# Side-chain changes in a minibinder for a MIP18 family-like protein

The target is a MIP18 family-like domain-containing protein from the Bacteroidota/Chlorobiota group: MERDFLRDGREADDLSELEDGMVQVMRTIYDPEIPVPIWDLGLIYGWTIEDAPEADGKDVTVKMTLTAPNCPAAETLPAEVEQGVNALEGVAHAKIDLVFVPSYSMEMLSDEARLTLGFM

The starting binder is an 84-residue helical miniprotein: DEDEELIIEILKLLKDALNGGREKSRKLFRLLVRIYIRNGFDDEFVKKVEKYVRKEYGKESEKLERFLRFYFRMAKLYVEEESR

This is the structural model for those sequences.
Amino acid sequence: MERDFLRDGREADDLSELEDGMVQVMRTIYDPEIPVPIWDLGLIYGWTIEDAPEADGKDVTVKMTLTAPNCPAAETLPAEVEQGVNALEGVAHAKIDLVFVPSYSMEMLSDEARLTLGFM
Amino acid sequence: DEDEELIIEILKLLKDALNGGREKSRKLFRLLVRIYIRNGFDDEFVKKVEKYVRKEYGKESEKLERFLRFYFRMAKLYVEEESR
Repeated sequence: MERDFLRDGREADDLSELEDGMVQVMRTIYDPEIPVPIWDLGLIYGWTIEDAPEADGKDVTVKMTLTAPNCPAAETLPAEVEQGVNALEGVAHAKIDLVFVPSYSMEMLSDEARLTLGFM
Repeated sequence: DEDEELIIEILKLLKDALNGGREKSRKLFRLLVRIYIRNGFDDEFVKKVEKYVRKEYGKESEKLERFLRFYFRMAKLYVEEESR
């Protein structure tokens, strides 16, 4: 299973139970300096979920970015996401694919985040 | 000193914006957009703002500086996208 939130949007209607759990984790994780969850900040570009070949459960790869390429959060946010997803029931292994293409922009923000940050 | 007045206004808004104040966040963003349109964010201005933040907030300043840098980036992107 693959999700591309840049192309298809972040609709919740058809998320699996595992995917709902992943979103809940991402709603609890904050950039160190920005007072909104990384989910609403738009840092999660997508993911892949596959059956683990050597264990019960799923192998999850989360594609994510940072608000800037040289952000100090580069050492902490991917680890927090990895740990949070890896702790979910049914996940065998989680890893992060940190990407910078496309570049982070204001278009990635949810409407709620835009209101909270004063961009609207 | 016009720069000093702008920097003082940024400082007044900054801590409340970090704490989730929507009105103060909007005022901060709009101020930064106006500054960018007039003069951009040259390195000397940014370093001067950061120096004032360090002086005013001491140990808290690192978080406030990172938050402010995010707003500088967003204001710049906003203006550049509107000028296309």

Binder helices 2 and 4 face a site formed by the target's E33–P35 loop, T67, A68, P72 and its C-terminal stretch from Y104 onward. Every structure and binding outcome here is a computer prediction, not a measurement. Each variant is compared with its parent, the best design up to that point.

## Y71F

Helix 4's Y71 lies against target L117 and F119 and hydrogen-bonds to the L117 backbone. What happens without its hydroxyl?

The modelled interface deteriorates sharply, and the binder has no reliable placement. Phenylalanine keeps the ring, so the lost hydrogen bond is the likely cause.

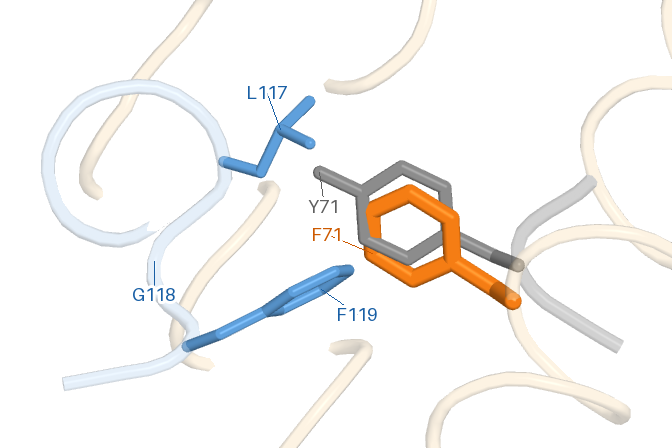
Y71F beside target L117, G118 and F119, with the old side chain gray, the new one orange and target residues blue. Each close-up shows one of several predicted models, with close polar atoms joined by dashes; only those that persist from model to model count as bonds in the text.

## S25P/R66H/F70I

Helix 2's S25 touches target L117. On helix 4, R66 meets target P72 and forms a salt bridge with E33, while F70 contacts target I34, T67, L117 and F119. How does replacing all three fare?

The modelled interface deteriorates severely, leaving the pose uncertain. Proline may disrupt helix 2, and isoleucine may underfill the ring's space.

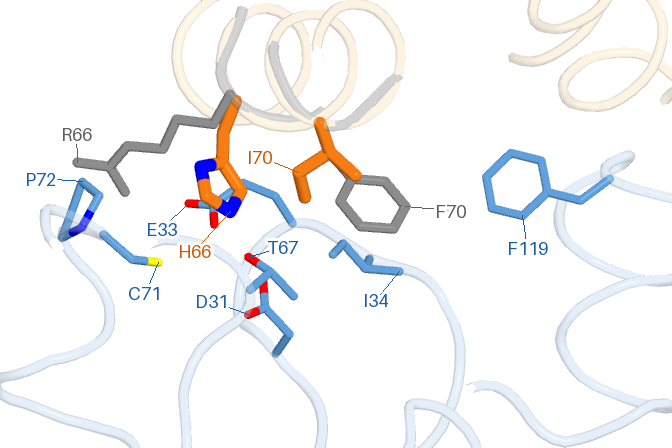
F70I and R66H, overlaid on the parent's pose, near target E33, I34, P72 and F119.

## L77E

L77, on helix 4, only grazes target Y104. What does a glutamate do here?

The modelled interface improves greatly, and this variant becomes the parent. E77 touches target S105 and hydrogen-bonds to the M106 backbone, probably satisfying an amide that leucine cannot. Binder K63 and R73 gain backbone bonds to target P32 and Y104, and F29 reaches G118.

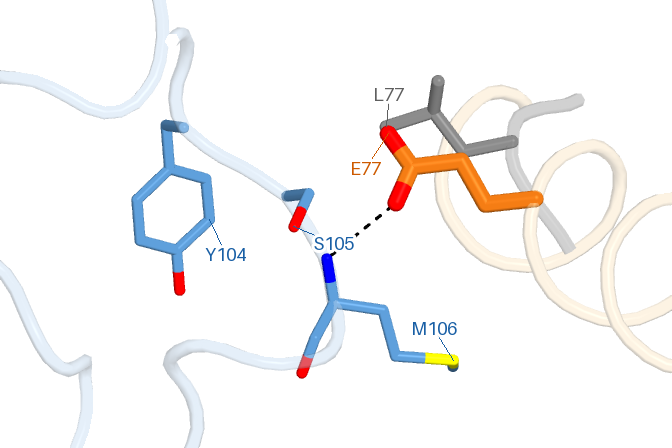
L77E with target Y104, S105 and M106.

## F29Y/R73N

Helix 2's F29 rests against target M106, G118 and F119, and helix 4's R73 bonds to the target backbone at T67 and Y104. What follows from tyrosine and asparagine?

A large deterioration of the modelled interface follows. Y29 loses target G118, and N73, probably too short, makes no lasting contact. Either change could be responsible.

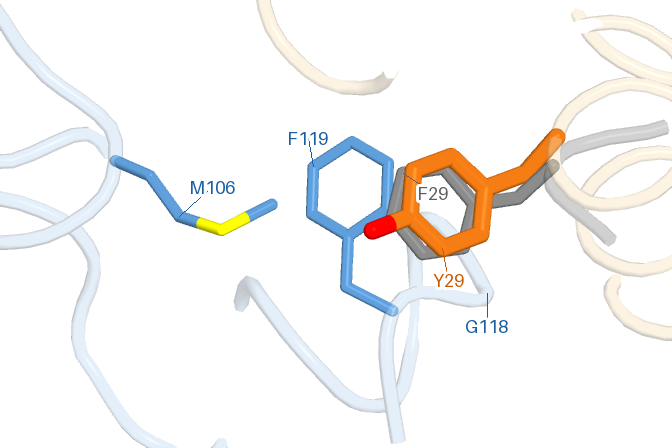
F29Y with target M106, G118 and F119.

## A17V/R26I/F29I

Helix 1's A17 brushes target P35, helix 2's R26 brushes G118 and M120, and F29 covers M106, G118 and F119. How do branched side chains fare?

The modelled interface deteriorates heavily, with no dependable pose. Losing the ring at 29 is a plausible cause, since the other two residues hardly engaged the target.

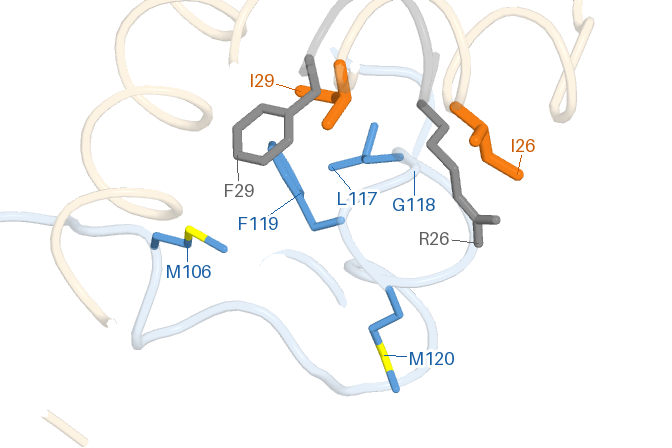
F29I and R26I near target M106, G118, F119 and M120.

## F70G/Y71I/R73N

F70 contacts target I34, T67 and F119, Y71 holds L117 and F119, and R73 bonds to T67 and Y104. What if all three shrink?

No credible pose emerges, and the modelled interface deteriorates drastically. Helix 4 gives up aromatic surface and hydrogen-bonding reach together, and glycine may also loosen it.

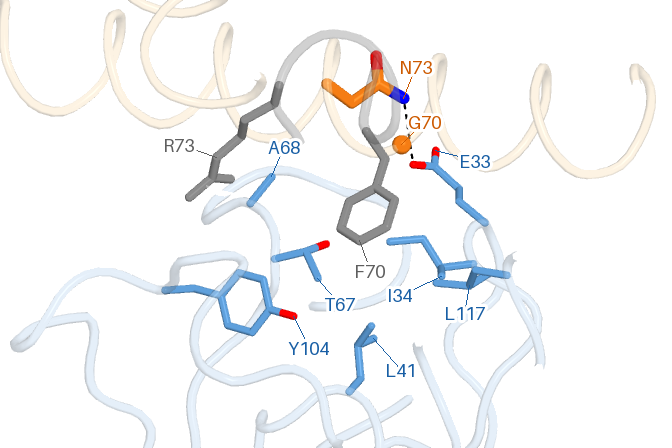
F70G and R73N near target I34, T67, A68 and Y104.

## L18E/K63M/E77D

Helix 1's L18 skims target E33 and P35, helix 4's K63 touches E33 and bonds to P32, and E77 engages S105 and M106. What does this combination do?

It makes the modelled interface deteriorate markedly. M63 retains target E33 but loses the P32 bond, and D77 seems too short to bond to M106. E18 only skims target P35 and may be repelled by E33.

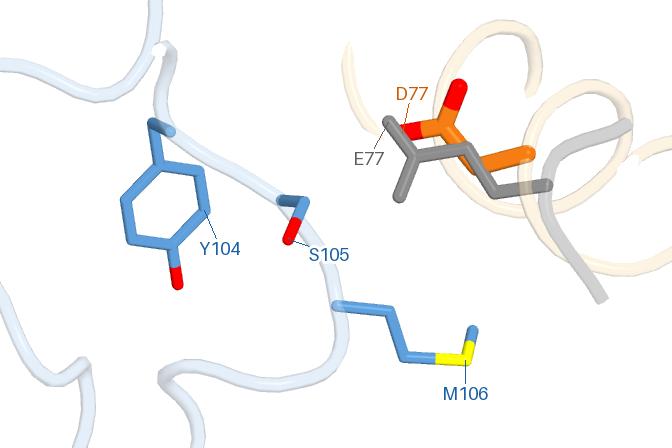
E77D with target Y104, S105 and M106.

## F29Q/E77K

F29 covers target M106, G118 and F119, while E77 bonds to the M106 backbone. What comes of glutamine and lysine?

The modelled interface deteriorates steeply, and docking becomes uncertain. Glutamine offers less nonpolar surface, and lysine cannot accept a hydrogen bond, so both may contribute.

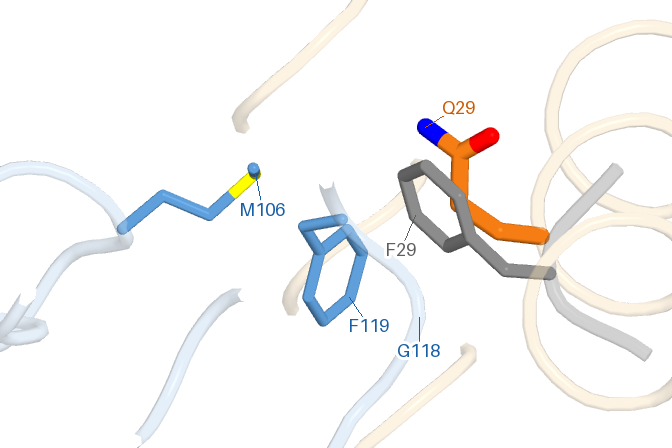
F29Q with target M106, G118 and F119.

## R22N/F70I/E77D

Helix 2's R22 forms a salt bridge with target E112, touches L115 and bonds to T116. F70 meets target I34, T67 and F119, and E77 meets S105 and M106. How do shorter replacements fare?

The modelled interface deteriorates greatly, with no trustworthy placement. Each new side chain may fall short of its former partners.

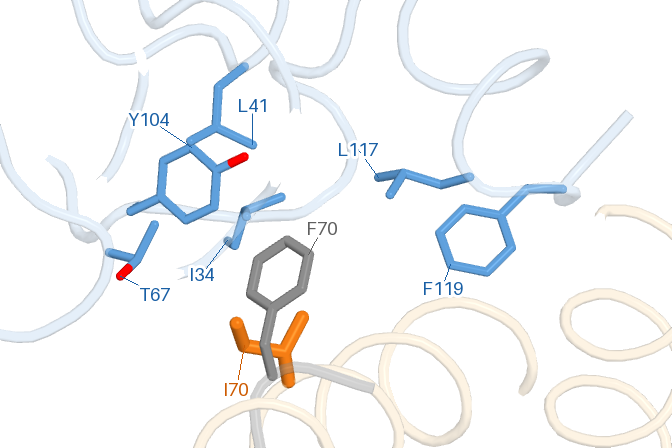
F70I near target I34, T67, L117 and F119.

## F29L/Y71H/Y78F

F29 and Y71 share target F119, with Y71 also bonding to L117, and helix 4's Y78 touches target M106. What happens when all three aromatics change?

The pose becomes unreliable as the modelled interface deteriorates sharply. Histidine may not reach the backbone as tyrosine does, though the other changes could matter too.

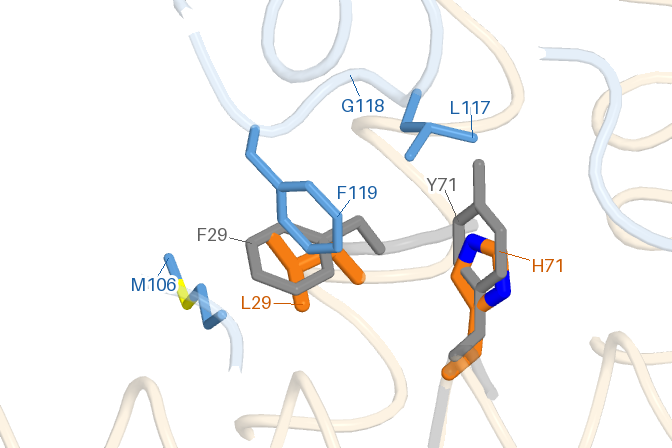
F29L and Y71H near target M106, L117, G118 and F119.

## L18M/R66K

L18 lightly touches target E33 and P35, and R66 lies along P72 and pairs with E33. What do methionine and lysine change?

The modelled interface stays about the same, and the parent is kept. M18 remains peripheral, while K66 touches target E33 and P72 without the salt bridge, suggesting that this bridge is dispensable.

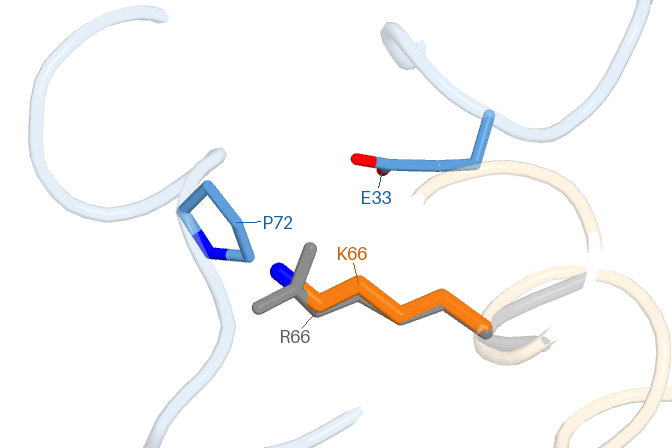
R66K with target E33 and P72.

## R22Y

R22 engages target E112, L115 and T116. What does an aromatic ring do in its place?

The modelled interface plainly deteriorates. Y22 lies against target G118 instead, which apparently does not make up for arginine's salt bridge and hydrogen bond.

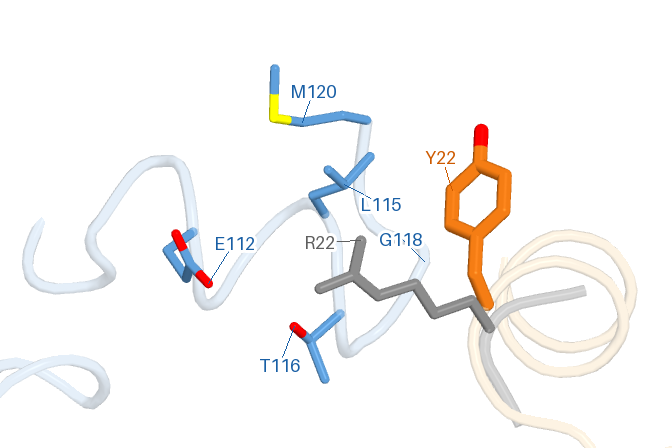
R22Y near target E112, L115, T116 and G118.

## F29L/F70Y/Y71W

F29, F70 and Y71 all touch target F119, and Y71 bonds to L117. How does redistributing their bulk turn out?

The modelled interface deteriorates severely, and the binder finds no convincing position. Larger groups at 70 and 71 may crowd the site, and tryptophan lacks the tyrosine hydroxyl.

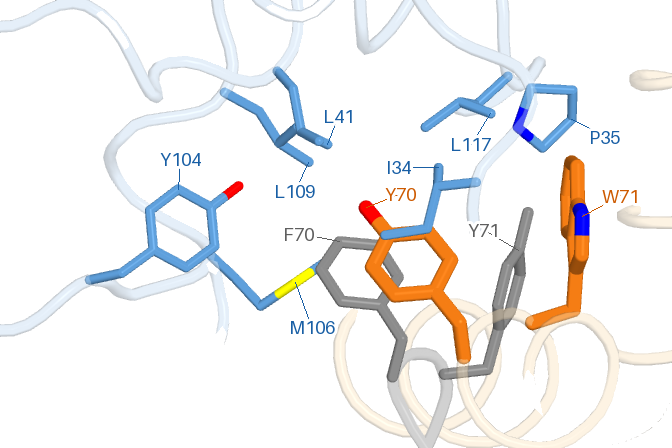
F70Y and Y71W near target I34, L41, Y104 and L117.

## R66W/F67L

R66 meets target E33 and P72, and its neighbour F67 rests on target P35. What results from tryptophan and leucine?

The modelled interface is essentially unchanged, so the parent stays. W66 spreads over target E33, A68, N70, C71 and P72, and L67 shifts to I34. The wider contact brings no net gain, perhaps offset by the lost salt bridge or the smaller residue at 67.

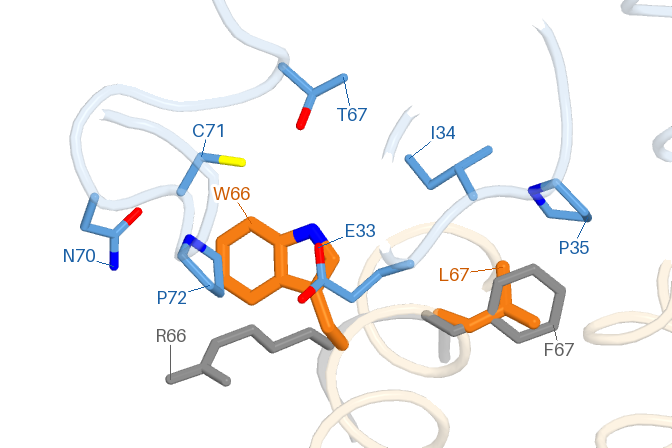
R66W and F67L near target E33, I34, P35, N70 and P72.

## R26Q/F29T

R26 skims target G118 and M120, while F29 covers M106, G118 and F119. How do smaller polar residues fare?

The modelled interface deteriorates substantially. Q26 and T29 gain backbone bonds to target L115 and L117, respectively, but position 29 loses M106, binder F70 loses F119, and Y71 no longer nestles against L117. The new bonds seem unable to replace that nonpolar packing.

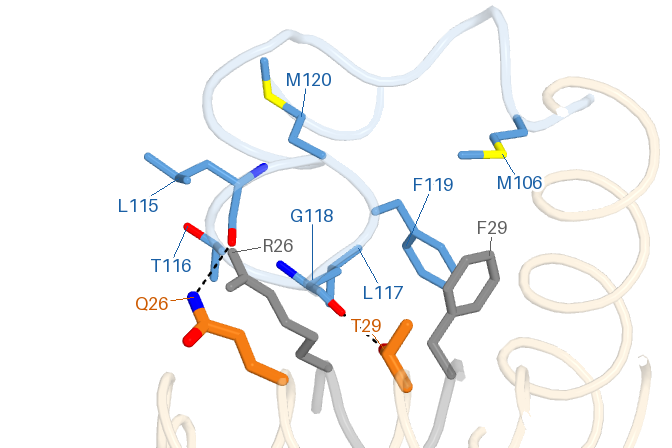
F29T and R26Q near target M106, L115, L117 and F119.

## L18Q/F29W

L18 sits at the fringe of target E33 and P35, and F29 lies over M106, G118 and F119. What do glutamine and tryptophan bring?

The modelled interface clearly improves, making this the new parent. Q18 bonds to the target's E33 backbone, W29 keeps phenylalanine's partners with a larger ring, and binder F67 gains target I34. Either change, or both, may be responsible.

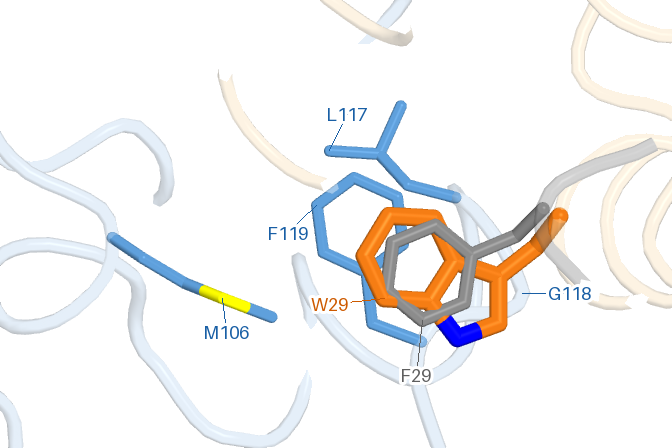
F29W with target M106, L117, G118 and F119.

## W29Y/R66E

W29 covers target M106, G118 and F119, and R66 touches P72 and pairs with E33. What is the effect of tyrosine and glutamate?

The effect is a major deterioration of the modelled interface. Y29 again misses target G118. E66 keeps both neighbours but puts a negative charge beside target E33, probably a greater cost than merely losing the bridge.

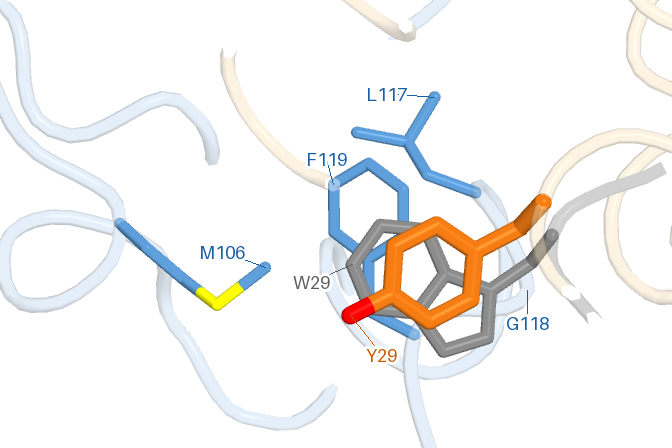
W29Y with target M106, L117, G118 and F119.

## L14I/E23K/S25A

Helix 1's L14 and helix 2's E23 have no persistent target contact, while S25 touches target L117 and, in this parent, bonds to the T116 backbone. What happens when these three change?

The modelled interface improves distinctly, and the changes are carried forward. I14 and K23 still make no steady contact, and A25 keeps only target L117. Binder R26 moves its backbone bond from target M120 to G118, and E77 settles against M106. Alanine may steady helix 2, but the contacts do not clearly explain the gain.

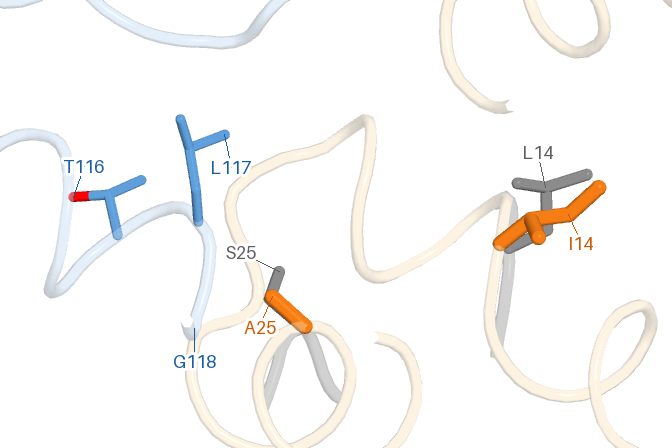
S25A and L14I, with target T116, L117 and G118.

## The resulting design

The best design carries L14I/L18Q/E23K/S25A/F29W/L77E: DEDEELIIEILKLIKDAQNGGRKKARKLWRLLVRIYIRNGFDDEFVKKVEKYVRKEYGKESEKLERFLRFYFRMAKEYVEEESR

Its modelled interface is confidently predicted and greatly improved over the start.

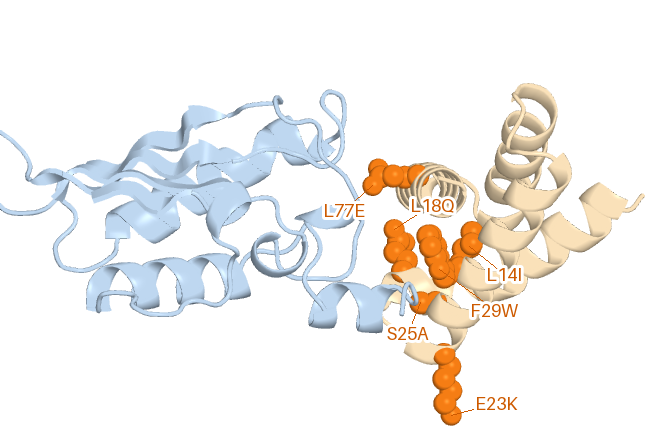
The whole final complex, with the target pale blue, the binder pale orange and side chains that differ from the start as orange spheres.

## What does this target want from a binder?

The predictions favor an aromatic cluster around target F119 and its neighbours M106 and L117: tryptophan or phenylalanine at binder position 29, phenylalanine at 70 and tyrosine at 71, supported by M74. Positions 29 and 70 changed only alongside others, so their preferences are less certain.

They also favor polar groups that reach their partners. The firmest evidence is for the Y71 hydroxyl at the target's L117 backbone, E77 at its M106 backbone, and R22 at its E112 and T116. Binder Q18 and R73 add backbone bonds to target E33 and T67, and alanine suits position 25, though none of these is tested alone.

Position 66 appears tolerant, accepting lysine or tryptophan. The predictions argue against removing the hydroxyl at 71 and, more tentatively, against tyrosine or smaller residues at 29, shorter side chains at 70, 73 or 77, acids near target E33, and proline within helix 2.